# Editing a nanobody against an IclR family regulator

The target was an IclR family transcriptional regulator from Actinomycetes, possibly just one domain of it.

Target sequence: MSTEMSMDAQPGGQESIGRPGVQSVQRAIQLLEVLAAAQSPQTMQSLALKLGCSPSTAHRIAVTLAQGNLLEFNPLTKRYSLGVGITKLAQRRAEQIDLGSVAQPYMDELREQVLETTSLWTRAGDSKICVACSDSTYTIRQYLQIGTRVPMADLSAGSRVLLADEDPESLRALMADWYPEMASDEISDFLSSTASVRSTGLSLLPEENANRVHPDVSTMAAPVFDSSGTIVAALVVAGPVTRFTADAMKRAAGAVLGCARDISTALGAG

Starting nanobody, numbered sequentially along the chain: QVQLVESGGGLVQVGGSLRLSCVVSGSVFNMLLMGWYRQAPGKRREMVADINSEGRTRYAGSVKGRFTISRDNAKKTSYLQMNNVKPEDTGVYYCRLLAETVYWGQGTQVTVSS

Modelled complex:
């Protein structure tokens, strides 16, 4: 086990790959990953051990990365950490990412599988904004345009996903303002449903009148995560309650979860 | 700045009629749901009626058949026609708009005298 790759996970182990690669580049990638996972700056000896290579090999790679500002070396402690060049690369990548463009191919595949309109929404204050859409081919369908703004007070599945990380006291205050007629136990039930989104991966609203604005539309939604684990969007499937029933949602659940996961992975969620 | 201004409140005799109006001023994005709520002293604010952008209406059971909600989108106005009023209809009536967020009016008093 061992010649190779990798990012040899503990020697020892490791199945793979058989594809050729440039070994020094693979080790540089592994070194960056080791430092990203570390709780503190690392010595050369620690890096060599974790890479599974000689100290002289680890030294050559680390010095090269430091010359490019991808590592930082402290000459007093003799330890390496990630350098400022990492921050600059991440900023440039973030400036180039358009969430709608990243998501669109996955959403088109989802729509082909579930046949209902799929859409992607981001939060803007108390509203959500559609940033991508793949329309159903049915004649009777949810109509959406990119740029459509909808209040989260509609309490749709997408809104519940976008509110899932909201502080419970803040969410209680929003609900009391939006729906002063709502009883305390109803508000507590709502808070529980939004809090469960991270663990279940889904918000489902199959029944009539669950959406106070659009009583004839049923929705299901899943969170999309960025590289920090923050919910940055809601992936929504919506259709008429007479067609997009609880049973249809059960059949669609795997595809919706898979699509949300694929978009999240493309954004750097691990 | 969005403002909702109610008018038409006042004193009305049991069995009488009253018409409330709510005018929305300012830039508002997409008036999805317009509604009327009321609050009697010491009670929670309760929904009376609402009407969505497609004209679909809902009513509290206590007012169904007696009250009618309507809207005029060109005038950015909702109306609550209150017929056959009862003493329990007494309270402050608030206009509500669901647009990019929830907006509330300041309320107008309706008092039903026997």

All structures and binding outcomes below were computed, and none was measured.

## Trial 1: L98W and A99I

With L98W and A99I in CDR3, the nanobody was predicted to bind much more weakly than the starting design, which served as the first template. Binder Leu98 had rested against Pro151 on a target strand, and binder Ala99 had only grazed that proline. After the edits, no reliable binding pose emerged. Two larger side chains may have crowded this spot, but their effects could not be separated.

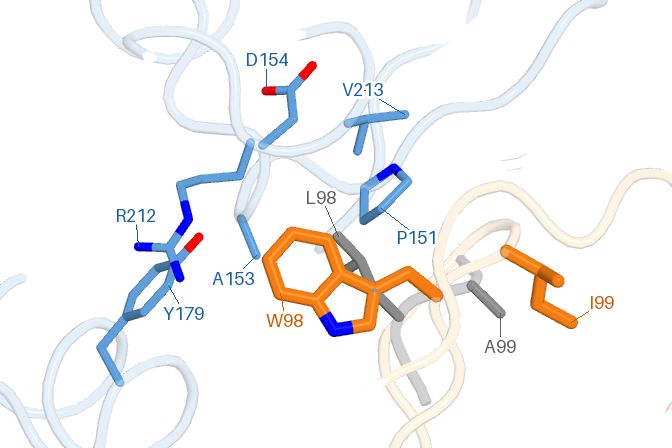
L98W and A99I near target Pro151, Ala153 and Val213, with old side chains in gray, new ones in orange and target residues in blue. Each close-up shows one of several predicted models, with close polar atoms joined by dashes; the text counts only contacts that most of the models share.

## Trial 2: A99D and E100Y

The CDR3 edits A99D and E100Y left predicted binding about the same, and the template was kept. Binder Asp99 grazed target Pro151 just as alanine had. Binder Glu100 had lain at the fringe of target Asp126, Ser127, Arg149 and Pro151, whereas Tyr100 leaned on Arg149. Aromatic rings often pair well with arginine, but this added contact came with no net benefit.

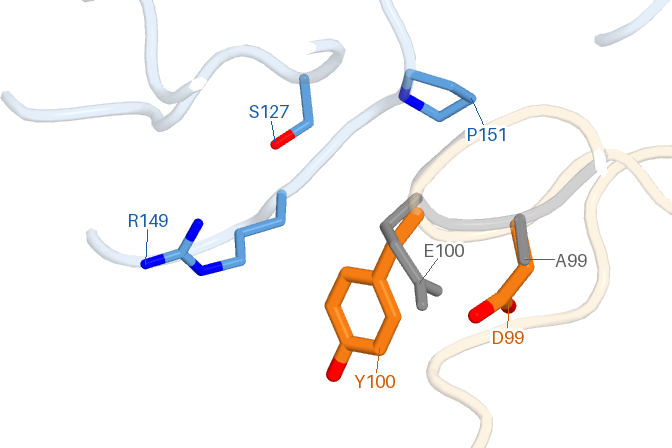
A99D and E100Y beside target Ser127, Arg149 and Pro151.

## Trial 3: L98W and E100K

Combining L98W with E100K gave a design predicted to bind far more weakly than the template. The contact between binder Leu98 and target Pro151 gave way to a complex that could not be modelled with confidence. Tryptophan was again a suspect, although Lys100 also put a positive charge near target Arg149, where the binder had carried a negative one.

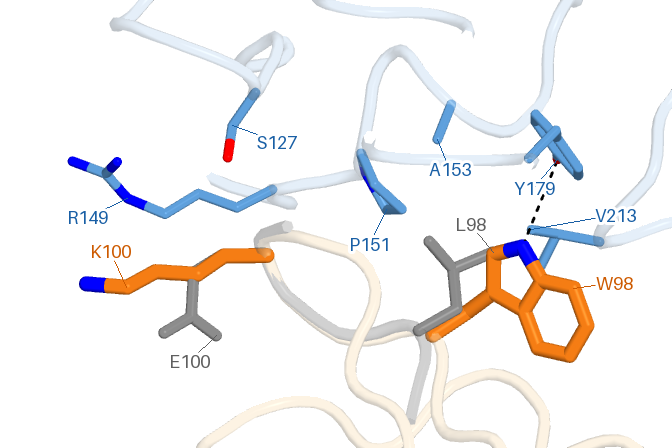
L98W and E100K with target Ser127, Arg149, Pro151 and Val213.

## Trial 4: L98R

On its own, L98R was predicted to weaken binding greatly. Where binder Leu98 had lain against target Pro151, the arginine variant found no dependable pose. This single edit showed that position 98 was sensitive. Nearby target Pro151, Ala153 and Val213 are nonpolar, and probably offered a poor home for a long, charged side chain.

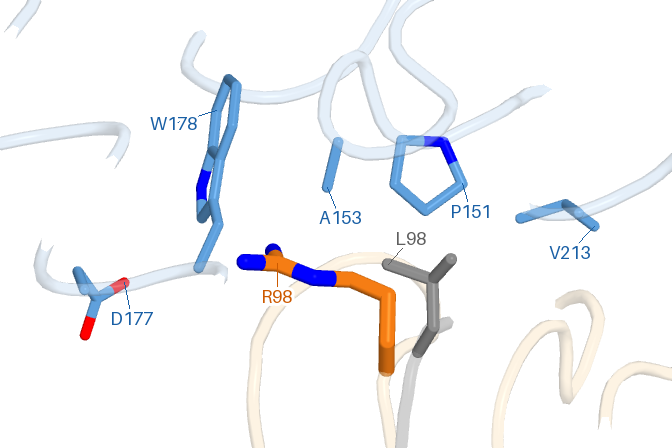
L98R among target Pro151, Ala153, Trp178 and Val213.

## Trial 5: N52I and R96I

Much weaker binding was predicted for N52I in CDR2 together with R96I in CDR3. Binder Asn52 had only skimmed target Val213 and Pro215, but binder Arg96 had hydrogen-bonded to the backbone of Trp178 in a target helix. No credible pose remained. An isoleucine side chain cannot donate a hydrogen bond, so the edit at 96 was the likelier, though unproven, cause.

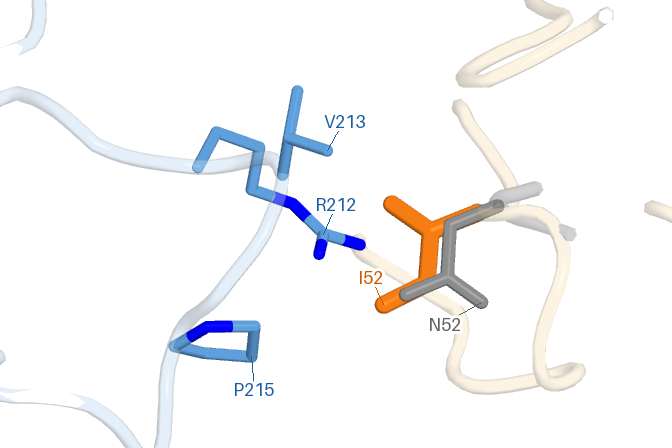
N52I beside target Arg212, Val213 and Pro215.

## Trial 6: N52H and L98W

The design carrying N52H and L98W was predicted to bind more weakly than the template. Binder His52 reached further into the target loop than asparagine had, touching Val213 and hydrogen-bonding to its backbone and to His214. Binder Trp98 left target Pro151 for Ala153, Asp154, Tyr179, Arg212 and Val213, while binder Arg56 met target Pro215.

Elsewhere, binder Leu32 lost target Pro151, and binder Thr101 lost both its hydrogen bond and its packing with target Asp126. The large indole ring may have won its new neighbours by displacing more useful contacts.

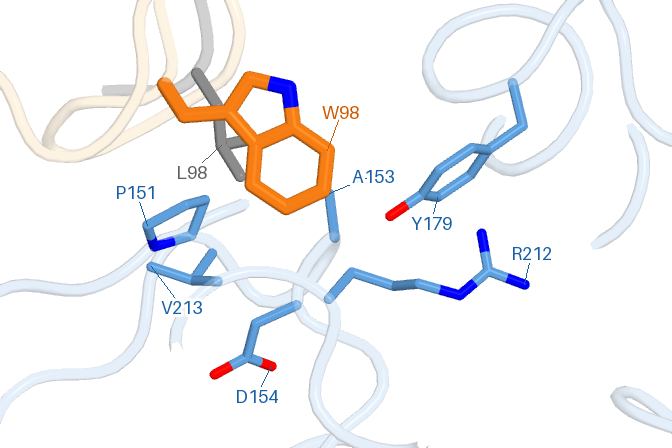
L98W among target Pro151, Ala153, Asp154, Tyr179, Arg212 and Val213.

## Trial 7: F29D and R58D

F29D in CDR1 and R58D in CDR2 together weakened predicted binding. Binder Phe29 had lain against target Arg149, and binder Arg58 had sat close to the like charge of target Arg212. On charge alone, an aspartate near each target arginine looked attractive, yet the variant had no trustworthy pose. Losing the aromatic ring may have outweighed any electrostatic gain.

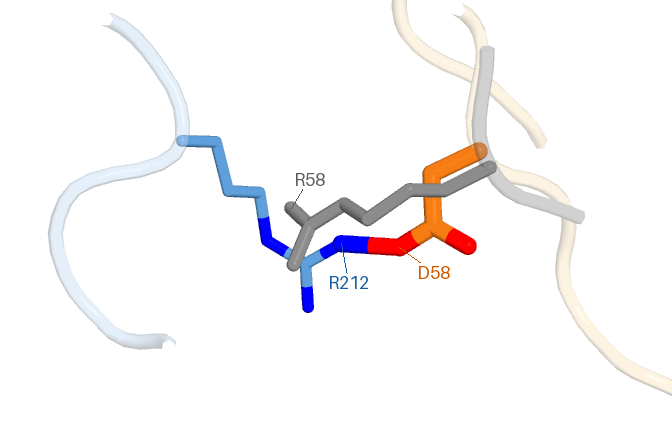
R58D near target Arg212.

## Trial 8: F29D and V102D

When F29D was paired with V102D in CDR3, the nanobody was again predicted to bind more weakly. Binder Asp29 formed no lasting contact in place of the ring on target Arg149. Binder Val102 had nestled against target Trp178, but Asp102 merely brushed it and Asp177. The pose moved, separating binder Arg45 from target Pro180 and binder Thr101 from target Asp126. Short, charged side chains seemed poor substitutes for nonpolar surface, and Asp102 may also have been repelled by target Asp177.

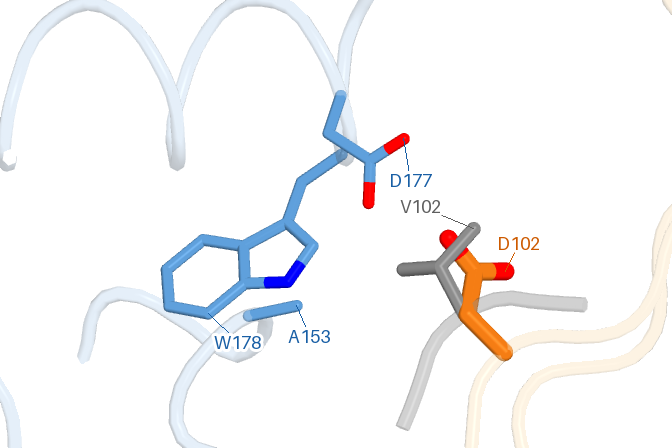
V102D beside target Ala153, Asp177 and Trp178.

## Trial 9: L33E and E100D

With L33E in CDR1 and E100D in CDR3, the nanobody was predicted to bind more tightly, and it became the template. Binder Glu33 stayed at the edge of target Arg212, as leucine had, and binder Asp100 kept the same faint contacts as glutamate. The only gain was between framework Tyr37 of the binder and target Pro180. An acid near target Arg212 may have helped, but the contacts did not clearly explain the result.

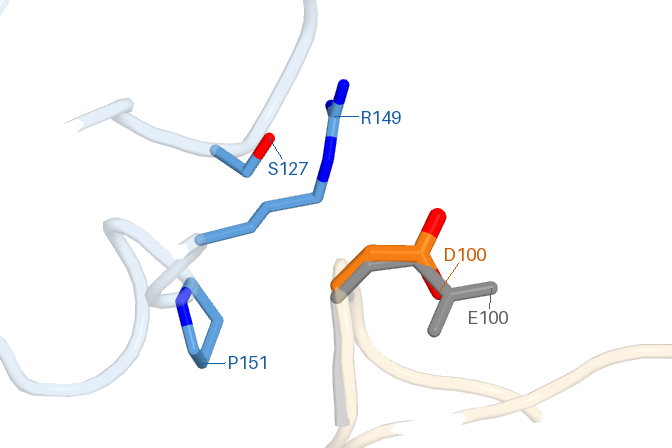
E100D beside target Ser127, Arg149 and Pro151.

## Trial 10: S53D and L98M

Adding S53D in CDR2 and L98M in CDR3 gave a design predicted to bind more tightly than the template, which it replaced. Binder Ser53 had lacked a consistent partner, whereas Asp53 hydrogen-bonded to target His214. Binder Met98 kept leucine's contact with target Pro151 and also reached Ala153 and Val213. Flexible and nonpolar, methionine plausibly fitted this patch better than bulky tryptophan or charged arginine.

The binder also drew closer to the adjoining target loop. Its Leu32 met His214, its Asn52 bonded to the backbone of Val213, and its Arg56 touched Pro215. Neither edit could be credited alone.

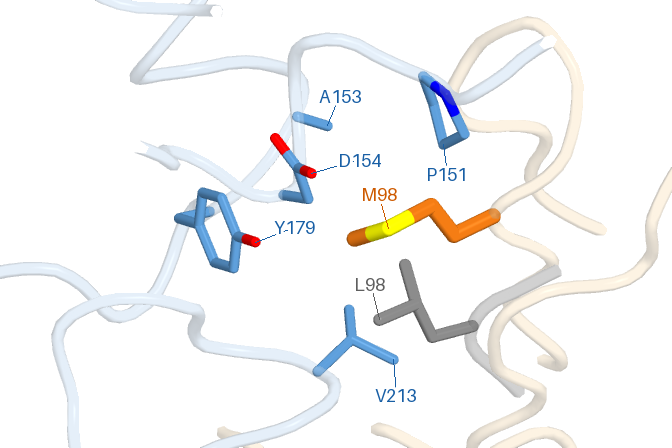
L98M among target Pro151, Ala153, Tyr179 and Val213.

## Trial 11: N52R and T101I

N52R with the CDR3 edit T101I was predicted to bind more weakly than the new template. Binder Arg52 kept the hydrogen bond to the backbone of target Val213 but lost asparagine's packing there. Binder Ile101 touched target Asp126 and Ser127 but lacked the hydroxyl with which threonine could bond to Asp126. Binder Leu32 and Asp53 also let go of target His214, and binder Arg56 of target Pro215. Small polar side chains appeared to suit these sites, though either edit could have caused the decline.

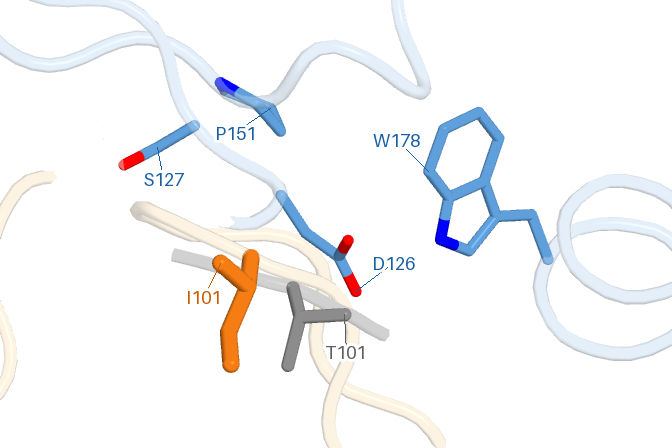
T101I beside target Asp126, Ser127, Pro151 and Trp178.

## Trial 12: R96Y and V102L

For the CDR3 pair R96Y and V102L, predicted binding was far weaker. Both edits affected partners of target Trp178, since binder Arg96 had bonded to its backbone and binder Val102 had rested against it. The variant could not be placed reliably on the target. As in trial 5, the pose disappeared in a design lacking Arg96, which suggested that tyrosine could not reproduce its bond.

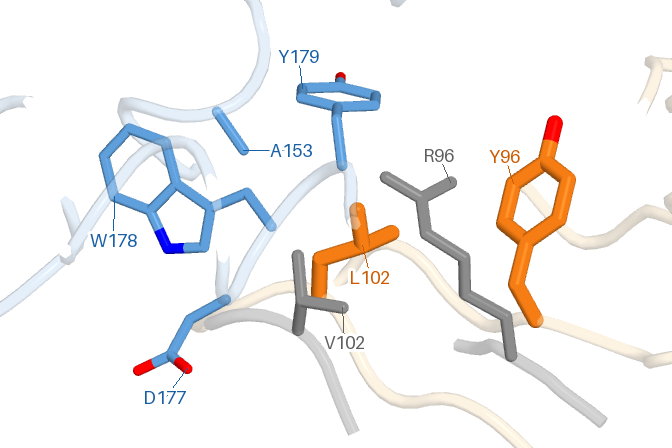
R96Y and V102L near target Asp177, Trp178 and Tyr179.

## Trial 13: E33L and V102L

Predicted binding was essentially unchanged by E33L and V102L, so the template stayed. Binder Glu33 had by now settled against target Val213, while the restored leucine only grazed Arg212. Binder Leu102 kept target Trp178 and added Ala153. Binder Leu32 traded target Pro151 and His214 for Val150, and binder Asp100 took over from Phe29 in contacting target Arg149.

Gains and losses may have cancelled. Since Leu102 was tolerated here, R96Y became the more probable cause of the drop in trial 12.

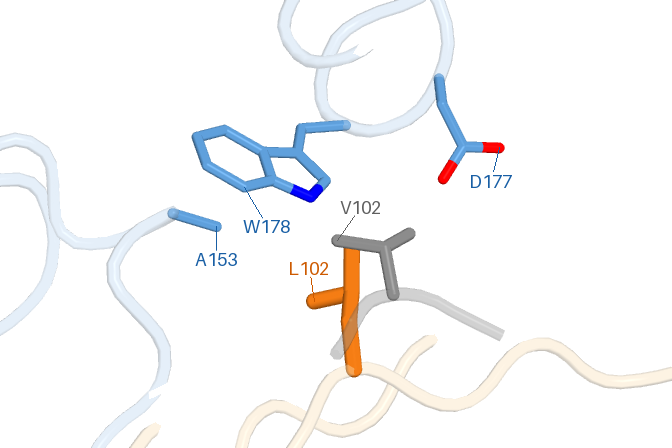
V102L beside target Ala153, Asp177 and Trp178.

## Trial 14: F29Y

The single CDR1 edit F29Y was predicted to tighten binding and was carried into the template. Binder Tyr29 lay against target Arg149, as phenylalanine had. The pose shifted, and framework Arg44 of the binder gained a hydrogen bond to the backbone of target Met182. Tyrosine preserved the ring that aspartate had lacked, but its hydroxyl had no evident bonding partner, so the benefit may have come from the reseating.

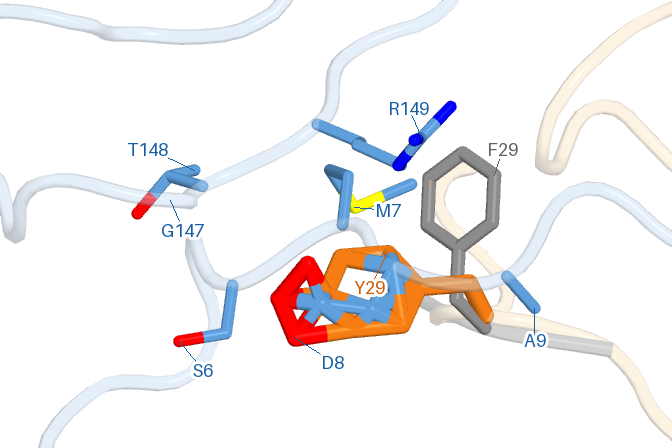
F29Y near target Met7, Gly147 and Arg149, with the old binder laid onto the new pose.

## Trial 15: Y29H and D100N

Y29H and D100N produced a nanobody predicted to bind much more weakly. Binder His29 held no persistent contact where tyrosine had covered target Arg149. The backbone of binder Asp100 had bonded to target Ser127, but Asn100 only skirted that residue and its neighbours, and the pose moved. A smaller, more polar ring and the loss of a negative charge near target Arg149 could each have contributed.

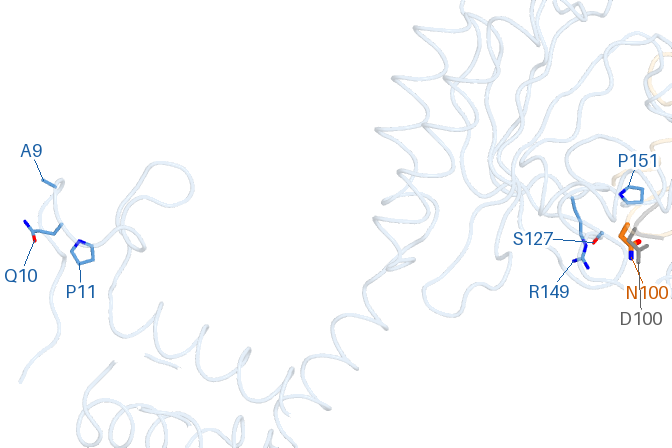
D100N beside target Ser127, Arg149 and Pro151.

## Trial 16: R56M and R96K

With R56M in CDR2 and R96K in CDR3, the design was predicted to bind about as well as the template, which was retained. Binder Met56 lay against target Pro215 as arginine had, suggesting that this contact needed no charge. Binder Lys96 preserved the hydrogen bond to the backbone of target Trp178. Set against the isoleucine and tyrosine variants, this pointed to a need for a long, positively charged donor at 96.

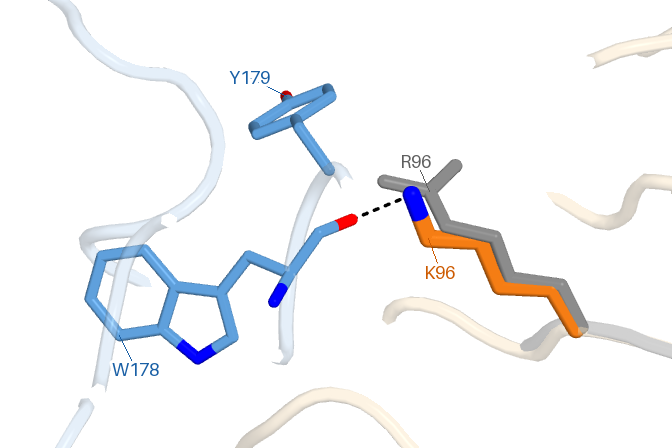
R96K beside target Trp178 and Tyr179.

## What the predictions favored

The best design was that of trial 14, carrying F29Y, L33E, S53D, L98M and E100D. It had a confidently modelled interface and was predicted to bind far more tightly than the starting nanobody.

Final sequence: QVQLVESGGGLVQVGGSLRLSCVVSGSVYNMLEMGWYRQAPGKRREMVADINDEGRTRYAGSVKGRFTISRDNAKKTSYLQMNNVKPEDTGVYYCRLMADTVYWGQGTQVTVSS

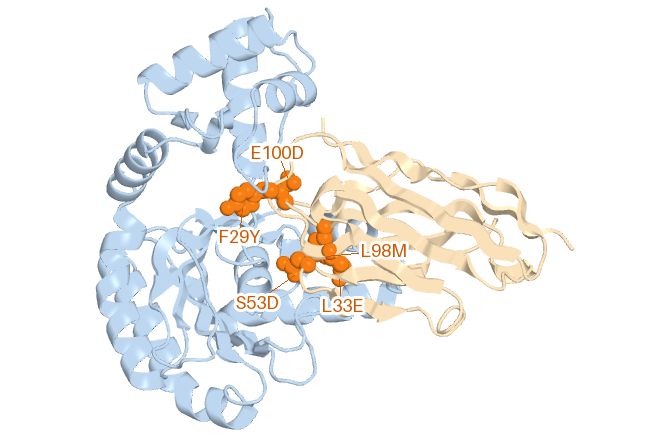
The whole final complex, with the target in pale blue, the binder in pale orange and side chains that differ from the start as orange spheres.

The predictions favored a flexible, nonpolar side chain at binder position 98, with methionine joining binder Leu32 over target Pro151 and Val213. At target Arg149, they favored a six-membered aromatic ring at binder position 29, preferably tyrosine. Target Trp178 was best served by arginine or lysine at binder position 96 and valine or leucine at 102. Next to it, the binder's framework residues Tyr37, Arg44, Arg45 and Trp104 held the target stretch from Asp177 to Met182.

Small polar binder residues supplied further hydrogen bonds: Asn52 to the backbone of target Val213, Asp53 to target His214, Thr101 to target Asp126, and Asp100, through its backbone, to target Ser127. Binder positions 33 and 56 seemed more forgiving.

The predictions disfavored arginine or tryptophan at binder position 98. They also went against designs with aspartate or histidine at 29, an uncharged residue at 96, isoleucine at 101 or aspartate at 102, although those edits were only tried in pairs. Added contacts tended to be favored when the existing ones survived.